# Tuning a nanobody against ribosomal protein uL29

Our target was the archaeal large ribosomal subunit protein uL29: MAILHVDEIRDMTAAEREVELEQLETELLNEKAVLAAGGAPENPGRIGELKRTIARVKTIQREEGDFDE

Our starting binder was this nanobody: QVQLQESGGGLVQAGGSLRLSCAASEHTYRVRLMGWFRQAPGKEREFVAAIHWFLGRTYYADSVKGRFTISRDNAKRTQYLQMSSLKPEDTAVYYCAAAEIYRGYTDEDDYIYWGQGTQVTVSS

Backbone model:
């Protein structure tokens, strides 16, 4: 199950997509840190979903022209 | 593991106000939505309000729009439901809930963390 649905990402403003991207990358860092410390993942598929979601947000940022000023 | 604890429920007269709080124990970096659902005796649990944890966008059921206000304080890992102009039909057990995904806000199946519920009783 995707963490953010495409429709929700497209409905965000450029600033909102940046906030979500920052939070997604923070979450990914925390999940990787748990694994590096020898912890068991609470949700084994979460890291993969985070990576896909980050890529999707970045793709949509380009499609929506977030950086066009 | 996120654990949710509600507080602030009680008995209030019609037209009155209550403020519900919901504190999360840890790990809100995974949480995308916080929300409130309610269940009156003999009825299905229904959506009341939600807030996007990071973006701050708020959503309300039509039956409470204009009377209820949801807010959050990320630093305290707490969300709040300010209820005003309360009516007897608002009487219910109110549940705090949280979701790790955002694909809409009204589907209770998306909310995977739930509090134990707090009773709100509005007398006439």

The site had two parts: the target's N-terminal loop, with hydrophobic Met1, Ile3 and Leu4, and a largely acidic helical surface, including Glu8, Asp11, Glu16, Glu20 and Glu27. Target Arg46 added a positive charge.

Numbering ran sequentially along each chain, and from here on, residues are the nanobody's unless I call them the target's. Every structure and outcome I describe came from computation, with nothing measured. Each round changed the running best, initially the starting design, and was judged against it.

## Round 1: tryptophan in place of Glu100, aspartate in place of Ile101

This pair, in the CDR3 loop, was computed to be unfavorable. Glu100 had formed a salt bridge with target Arg46, while Ile101 lay against target Met1 and Ile3. The variant could not be placed reliably, so I can only infer a cost from losing a charge pair or putting charge beside hydrophobic residues.

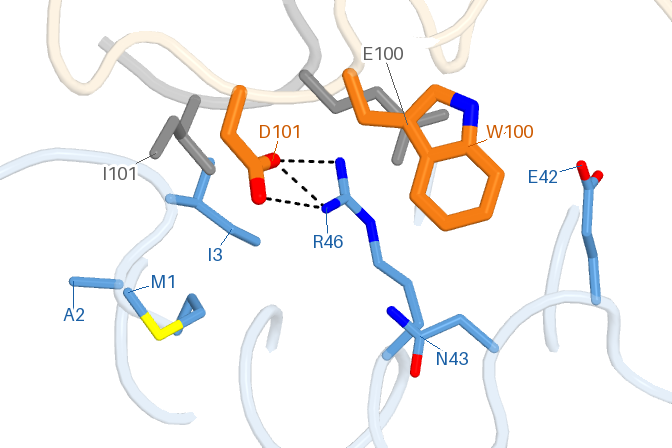
The changes to Trp100 and Asp101, with old side chains gray, new ones orange, and target residues, including Met1, Ile3 and Arg46, blue. These views use one predicted model apiece and draw its polar contacts as dashes; some don't hold up in repeat predictions, and the text doesn't count them.

## Round 2: leucine in place of Tyr102, tyrosine in place of Arg103

The computed effect was strongly unfavorable. Tyr102 had paired its backbone with target Ile3 and His5 and nestled against target Leu4, Glu8 and Met12. Arg103 had touched target Met1 and His5. No trustworthy complex emerged to show which change mattered.

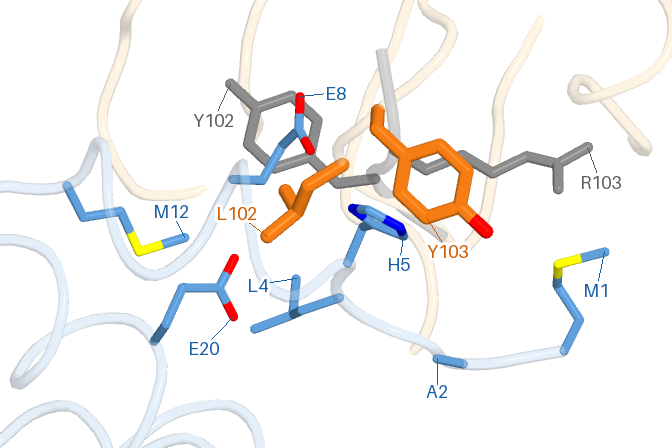
The changes to Leu102 and Tyr103, overlaid on the earlier pose, with target Met1, Leu4, His5 and Glu8.

## Round 3: tyrosine in place of Arg32, methionine in place of Leu55

These changes were computed to be very unfavorable, leaving the binding mode uncertain. In CDR1, Arg32 had bridged target Glu20 and Glu27, a charge pairing that tyrosine cannot supply. In CDR2, Leu55 had covered target Met12, Glu16, Val19 and Glu20.

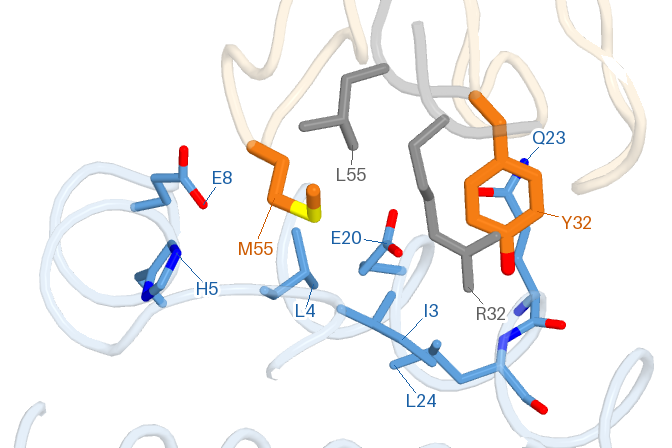
The changes to Tyr32 and Met55, with target Ile3, Glu20 and Leu24.

## Round 4: aspartate in place of Tyr29, serine in place of Arg32, tryptophan in place of Phe54

The prediction was strongly unfavorable and gave no dependable structure. Tyr29 had leaned on target Glu27 and Asn30, and Phe54 on target Gln23. Adding a negative charge while removing a positive one plausibly suited this acidic helix poorly.

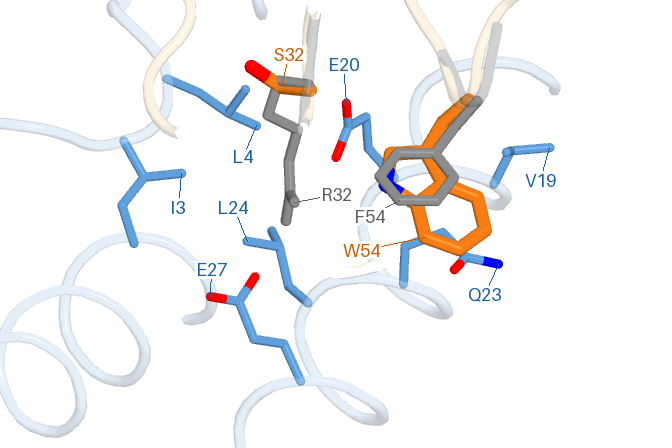
The changes to Ser32 and Trp54, overlaid on the earlier pose, with target Glu20, Gln23 and Glu27.

## Round 5: alanine in place of Arg30, lysine in place of Phe54, glutamine in place of Leu55

This trio was computed to be highly unfavorable. It removed Arg30's salt bridges to target Glu31 and Glu42, along with two hydrophobic side chains facing the helix. With the new placement uncertain, the cause stayed open.

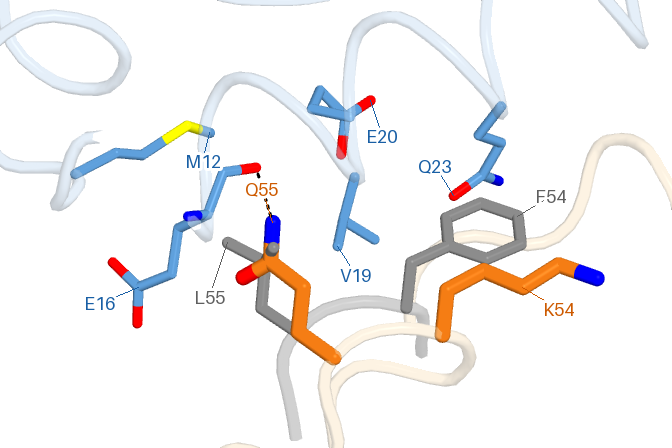
The changes to Lys54 and Gln55, with target Met12, Val19 and Gln23.

## Round 6: serine in place of Tyr29, valine in place of Arg32

Again the computed result was strongly unfavorable, without a reliable complex. Both original residues had engaged target Glu27. Every variant lacking Arg32 had now fared badly, suggesting that its charge mattered, although it never changed alone.

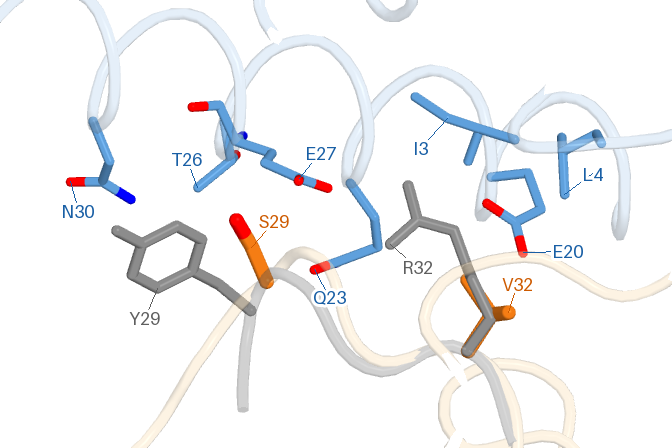
The changes to Ser29 and Val32, overlaid on the earlier pose, with target Glu20, Glu27 and Asn30.

## Round 7: asparagine in place of Arg30, methionine in place of His52, valine in place of Leu55

This trio was computed to be strongly favorable and became the running best. Asn30 gave up both salt bridges but kept contact with target Glu27 and a backbone hydrogen bond to target Arg46. Met52 lost histidine's hydrogen bond to target Glu20 and merely grazed target Met12. Val55 retained only target Glu16, while Arg32 gained target Leu24. These contacts, mostly losses, did not explain the improvement.

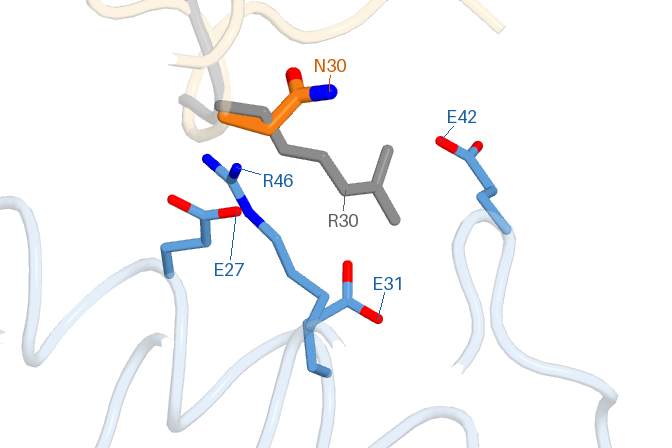
Asparagine in place of Arg30, with target Glu27, Glu31, Glu42 and Arg46.

## Round 8: histidine in place of Asn30, threonine in place of Arg103

Here the computation was unfavorable. His30 lost the backbone hydrogen bond to target Arg46, and Thr103 kept target His5 but no longer reached target Met1. Either loss may have contributed.

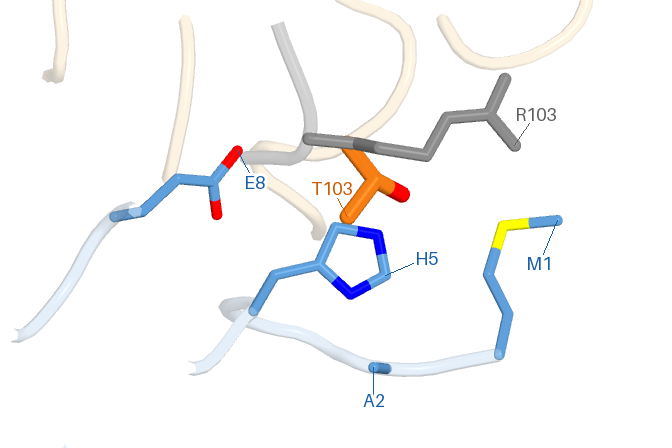
Threonine in place of Arg103, with target Met1 and His5.

## Round 9: isoleucine in place of Val31, histidine in place of Tyr102

Computed to be favorable together, both changes were carried forward. His102 kept the backbone pairing with target Ile3, added one with target His5, and hydrogen-bonded to target Glu8. Those bonds may have helped, but so might Ile31, although neither it nor valine consistently touched the target.

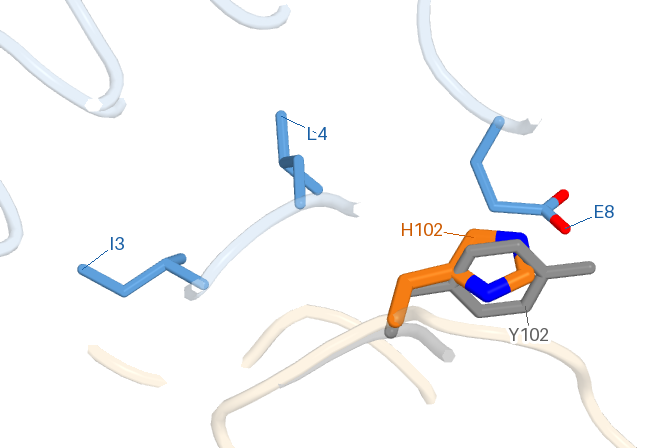
Histidine in place of Tyr102, with target Ile3, Leu4 and Glu8.

## Round 10: serine in place of Asn30, tyrosine in place of Ile101, glycine in place of Arg103

The combination was computed to be very unfavorable. Tyr101 still met target Met1 and Ile3, but Ser30 lost target Glu27, and Gly103 gave up the packing against target Met1 and His5. Glu100's salt bridge and one of His102's backbone bonds also vanished, suggesting a disturbed CDR3.

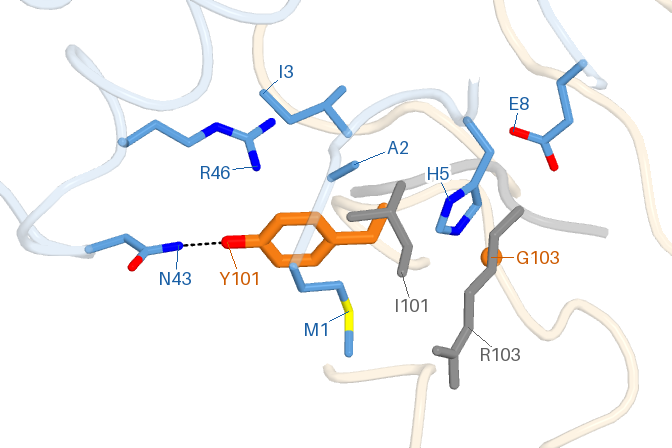
The changes to Tyr101 and Gly103, with target Met1, Ile3 and His5.

## Round 11: tyrosine in place of His102, leucine in place of Gly104, serine in place of Glu108

The computed outcome was unfavorable. Tyr102 gained packing against target Leu4 but lost the hydrogen bonds to target His5 and Glu8. Gly104 had brushed target Glu8, whereas Leu104 found no stable partner, and position 108 had none before or after.

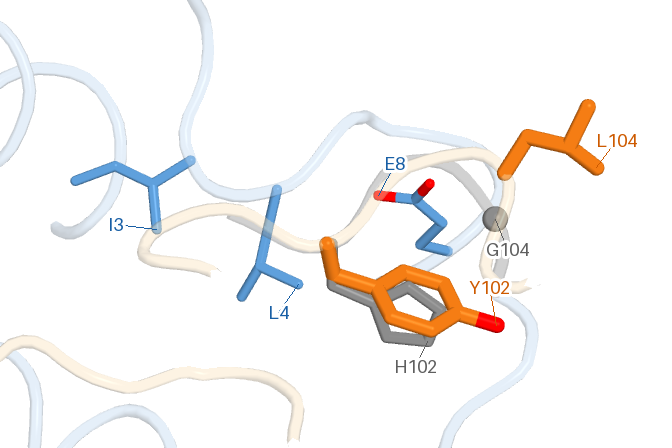
The changes to Tyr102 and Leu104, with target Ile3, Leu4 and Glu8.

## Round 12: tyrosine in place of His102, isoleucine in place of Asp110

This pair was computed to be roughly neutral, so the running best stood. Tyr102 now hydrogen-bonded to target Glu20, and Arg103 traded target Met1 for salt bridges with target Asp7 and Glu8. Position 110 made no lasting contact either way. Perhaps gains and losses cancelled.

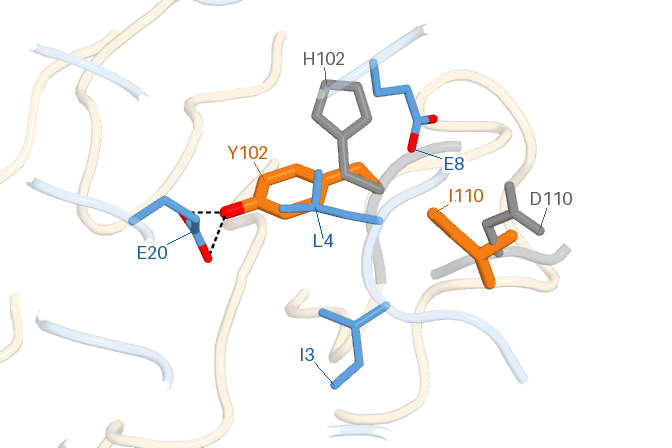
The changes to Tyr102 and Ile110, with target Leu4, Glu8 and Glu20.

## Round 13: tyrosine in place of His102, leucine in place of Gly104, isoleucine in place of Asp110

These were computed to be unfavorable. Tyr102 held target Ile3 and Leu4, while neither Leu104 nor Ile110 settled on the target. Only Leu104 distinguished this variant from the previous one, so here an unengaged leucine apparently carried a cost.

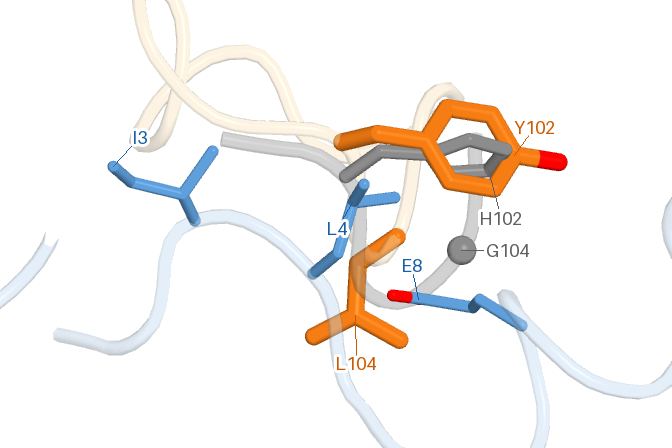
The changes to Tyr102 and Leu104, beside target Ile3, Leu4 and Glu8.

## Round 14: tyrosine in place of His102, leucine in place of Gly104, arginine in place of Tyr105

This set was computed to be favorable, and all three entered the running best. Tyr102 made the same contacts as in round 11, but Leu104 now lay against target Asp7, Glu8 and Asp11, with a backbone hydrogen bond to that glutamate. Arg105, like the tyrosine before it, had no consistent partner. It may have helped indirectly, through loop shape or charge, but it was never tested alone.

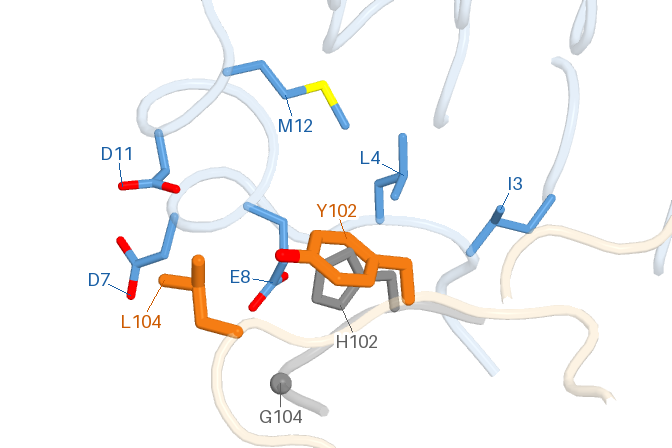
The changes to Tyr102 and Leu104, with target Leu4, Asp7, Glu8 and Asp11.

## Round 15: threonine in place of Ile101, aspartate in place of Tyr102, isoleucine in place of Leu104

The prediction was sharply unfavorable, with no credible placement. All three original residues had gripped the target's N-terminal region. Plausibly, hydrophobic packing suffered, or target Glu8 repelled Asp102.

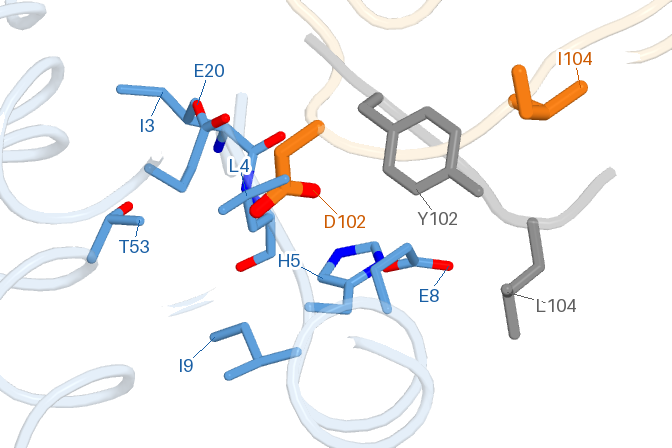
The changes to Asp102 and Ile104, overlaid on the earlier pose, with target Ile3, Leu4 and Glu8.

## Round 16: serine in place of Asn30, serine in place of Val55, glycine in place of Leu104

Together these were computed to be strongly unfavorable. Ser30 kept the backbone bond to target Arg46, but Gly104 lost leucine's contacts. Ser55 gained hydrogen bonds to target Glu20 while Arg32 lost its salt bridge there, so the two may have competed.

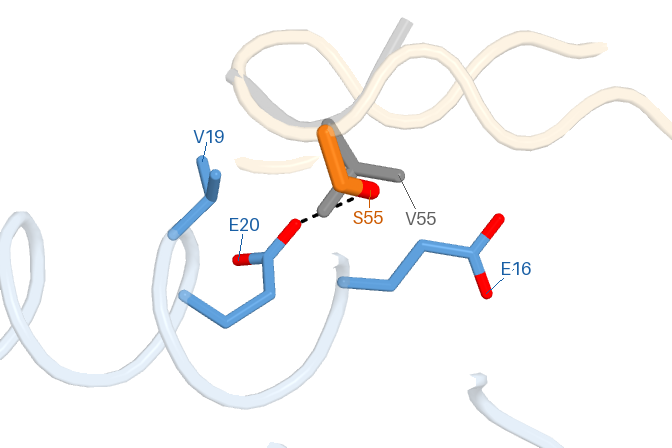
Serine in place of Val55, with target Glu16, Val19 and Glu20.

## Round 17: valine in place of Met52, aspartate in place of Phe54, leucine in place of Ile101

The computed effect was very unfavorable, and the geometry unresolved. Met52 had hardly touched the target. Replacing the ring on target Gln23 with an acid was one suspect, and reshaping the contact with target Met1 and Ile3 another.

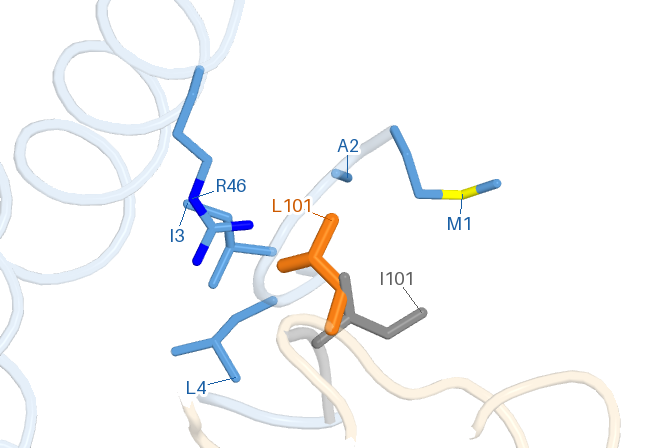
Leucine in place of Ile101, overlaid on the earlier pose, with target Met1 and Ile3.

## Round 18: threonine in place of Ile101, glycine in place of Leu104, serine in place of Asp107

These changes were computed to be highly unfavorable. Thr101 kept target Ile3 but lost target Met1, Gly104 let go of the helix, and position 107 remained unengaged. Reduced CDR3 packing seemed the likeliest reason.

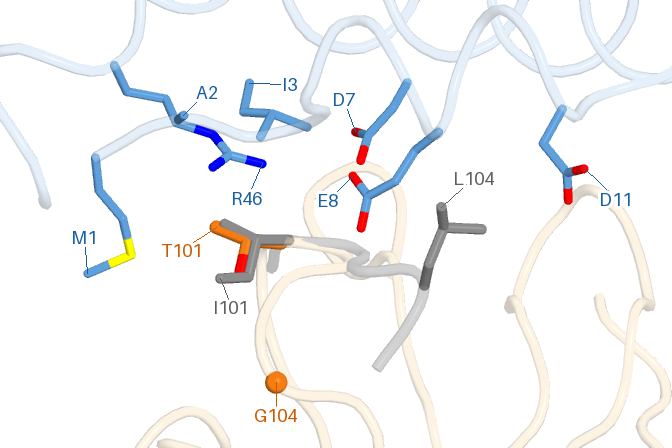
The changes to Thr101 and Gly104, with target Met1, Ile3, Glu8 and Asp11.

## What the target wanted

The overall best came from round 14: QVQLQESGGGLVQAGGSLRLSCAASEHTYNIRLMGWFRQAPGKEREFVAAIMWFVGRTYYADSVKGRFTISRDNAKRTQYLQMSSLKPEDTAVYYCAAAEIYRLRTDEDDYIYWGQGTQVTVSS

It carried Asn30, Ile31, Met52, Val55, Leu104 and Arg105, and was computed to be far more favorable than the start, with a confidently modelled interface.

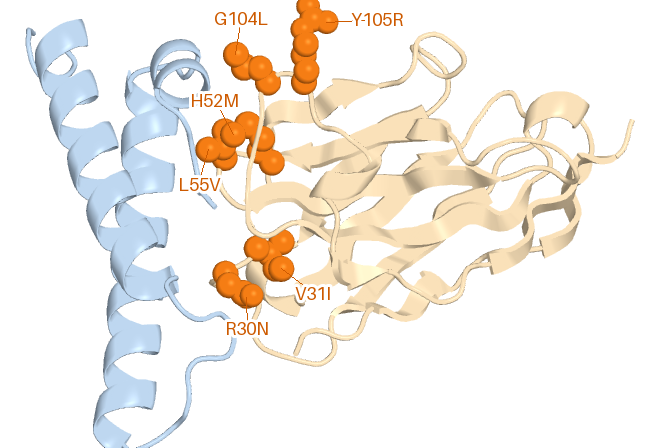
The whole final complex, with the target pale blue, the binder pale orange and side chains differing from the start as orange spheres.

So what should you take away? The predictions favored a CDR3 fitted to the target's N-terminal region: hydrophobic Ile101 on target Met1 and Ile3, tyrosine or histidine at 102 with its backbone paired to target Ile3, and long Arg103 against target His5. Leucine at 104 was favored only in a combination that seated it on the helix.

Elsewhere they favored complementary charges: Arg32 for target Glu20 and Glu27, Glu100 for target Arg46, and the never-varied Arg57 for target Asp11 and Glu16. Aromatic Tyr29 and Phe54 and hydrophobic Val55 supplied packing, while position 30 could spare its salt bridges.

The predictions disfavored combinations that removed Arg32, shortened Arg103, made position 55 polar, or put acids at 29, 54, 101 or 102. Because the changes came in groups, each of these preferences remained an inference.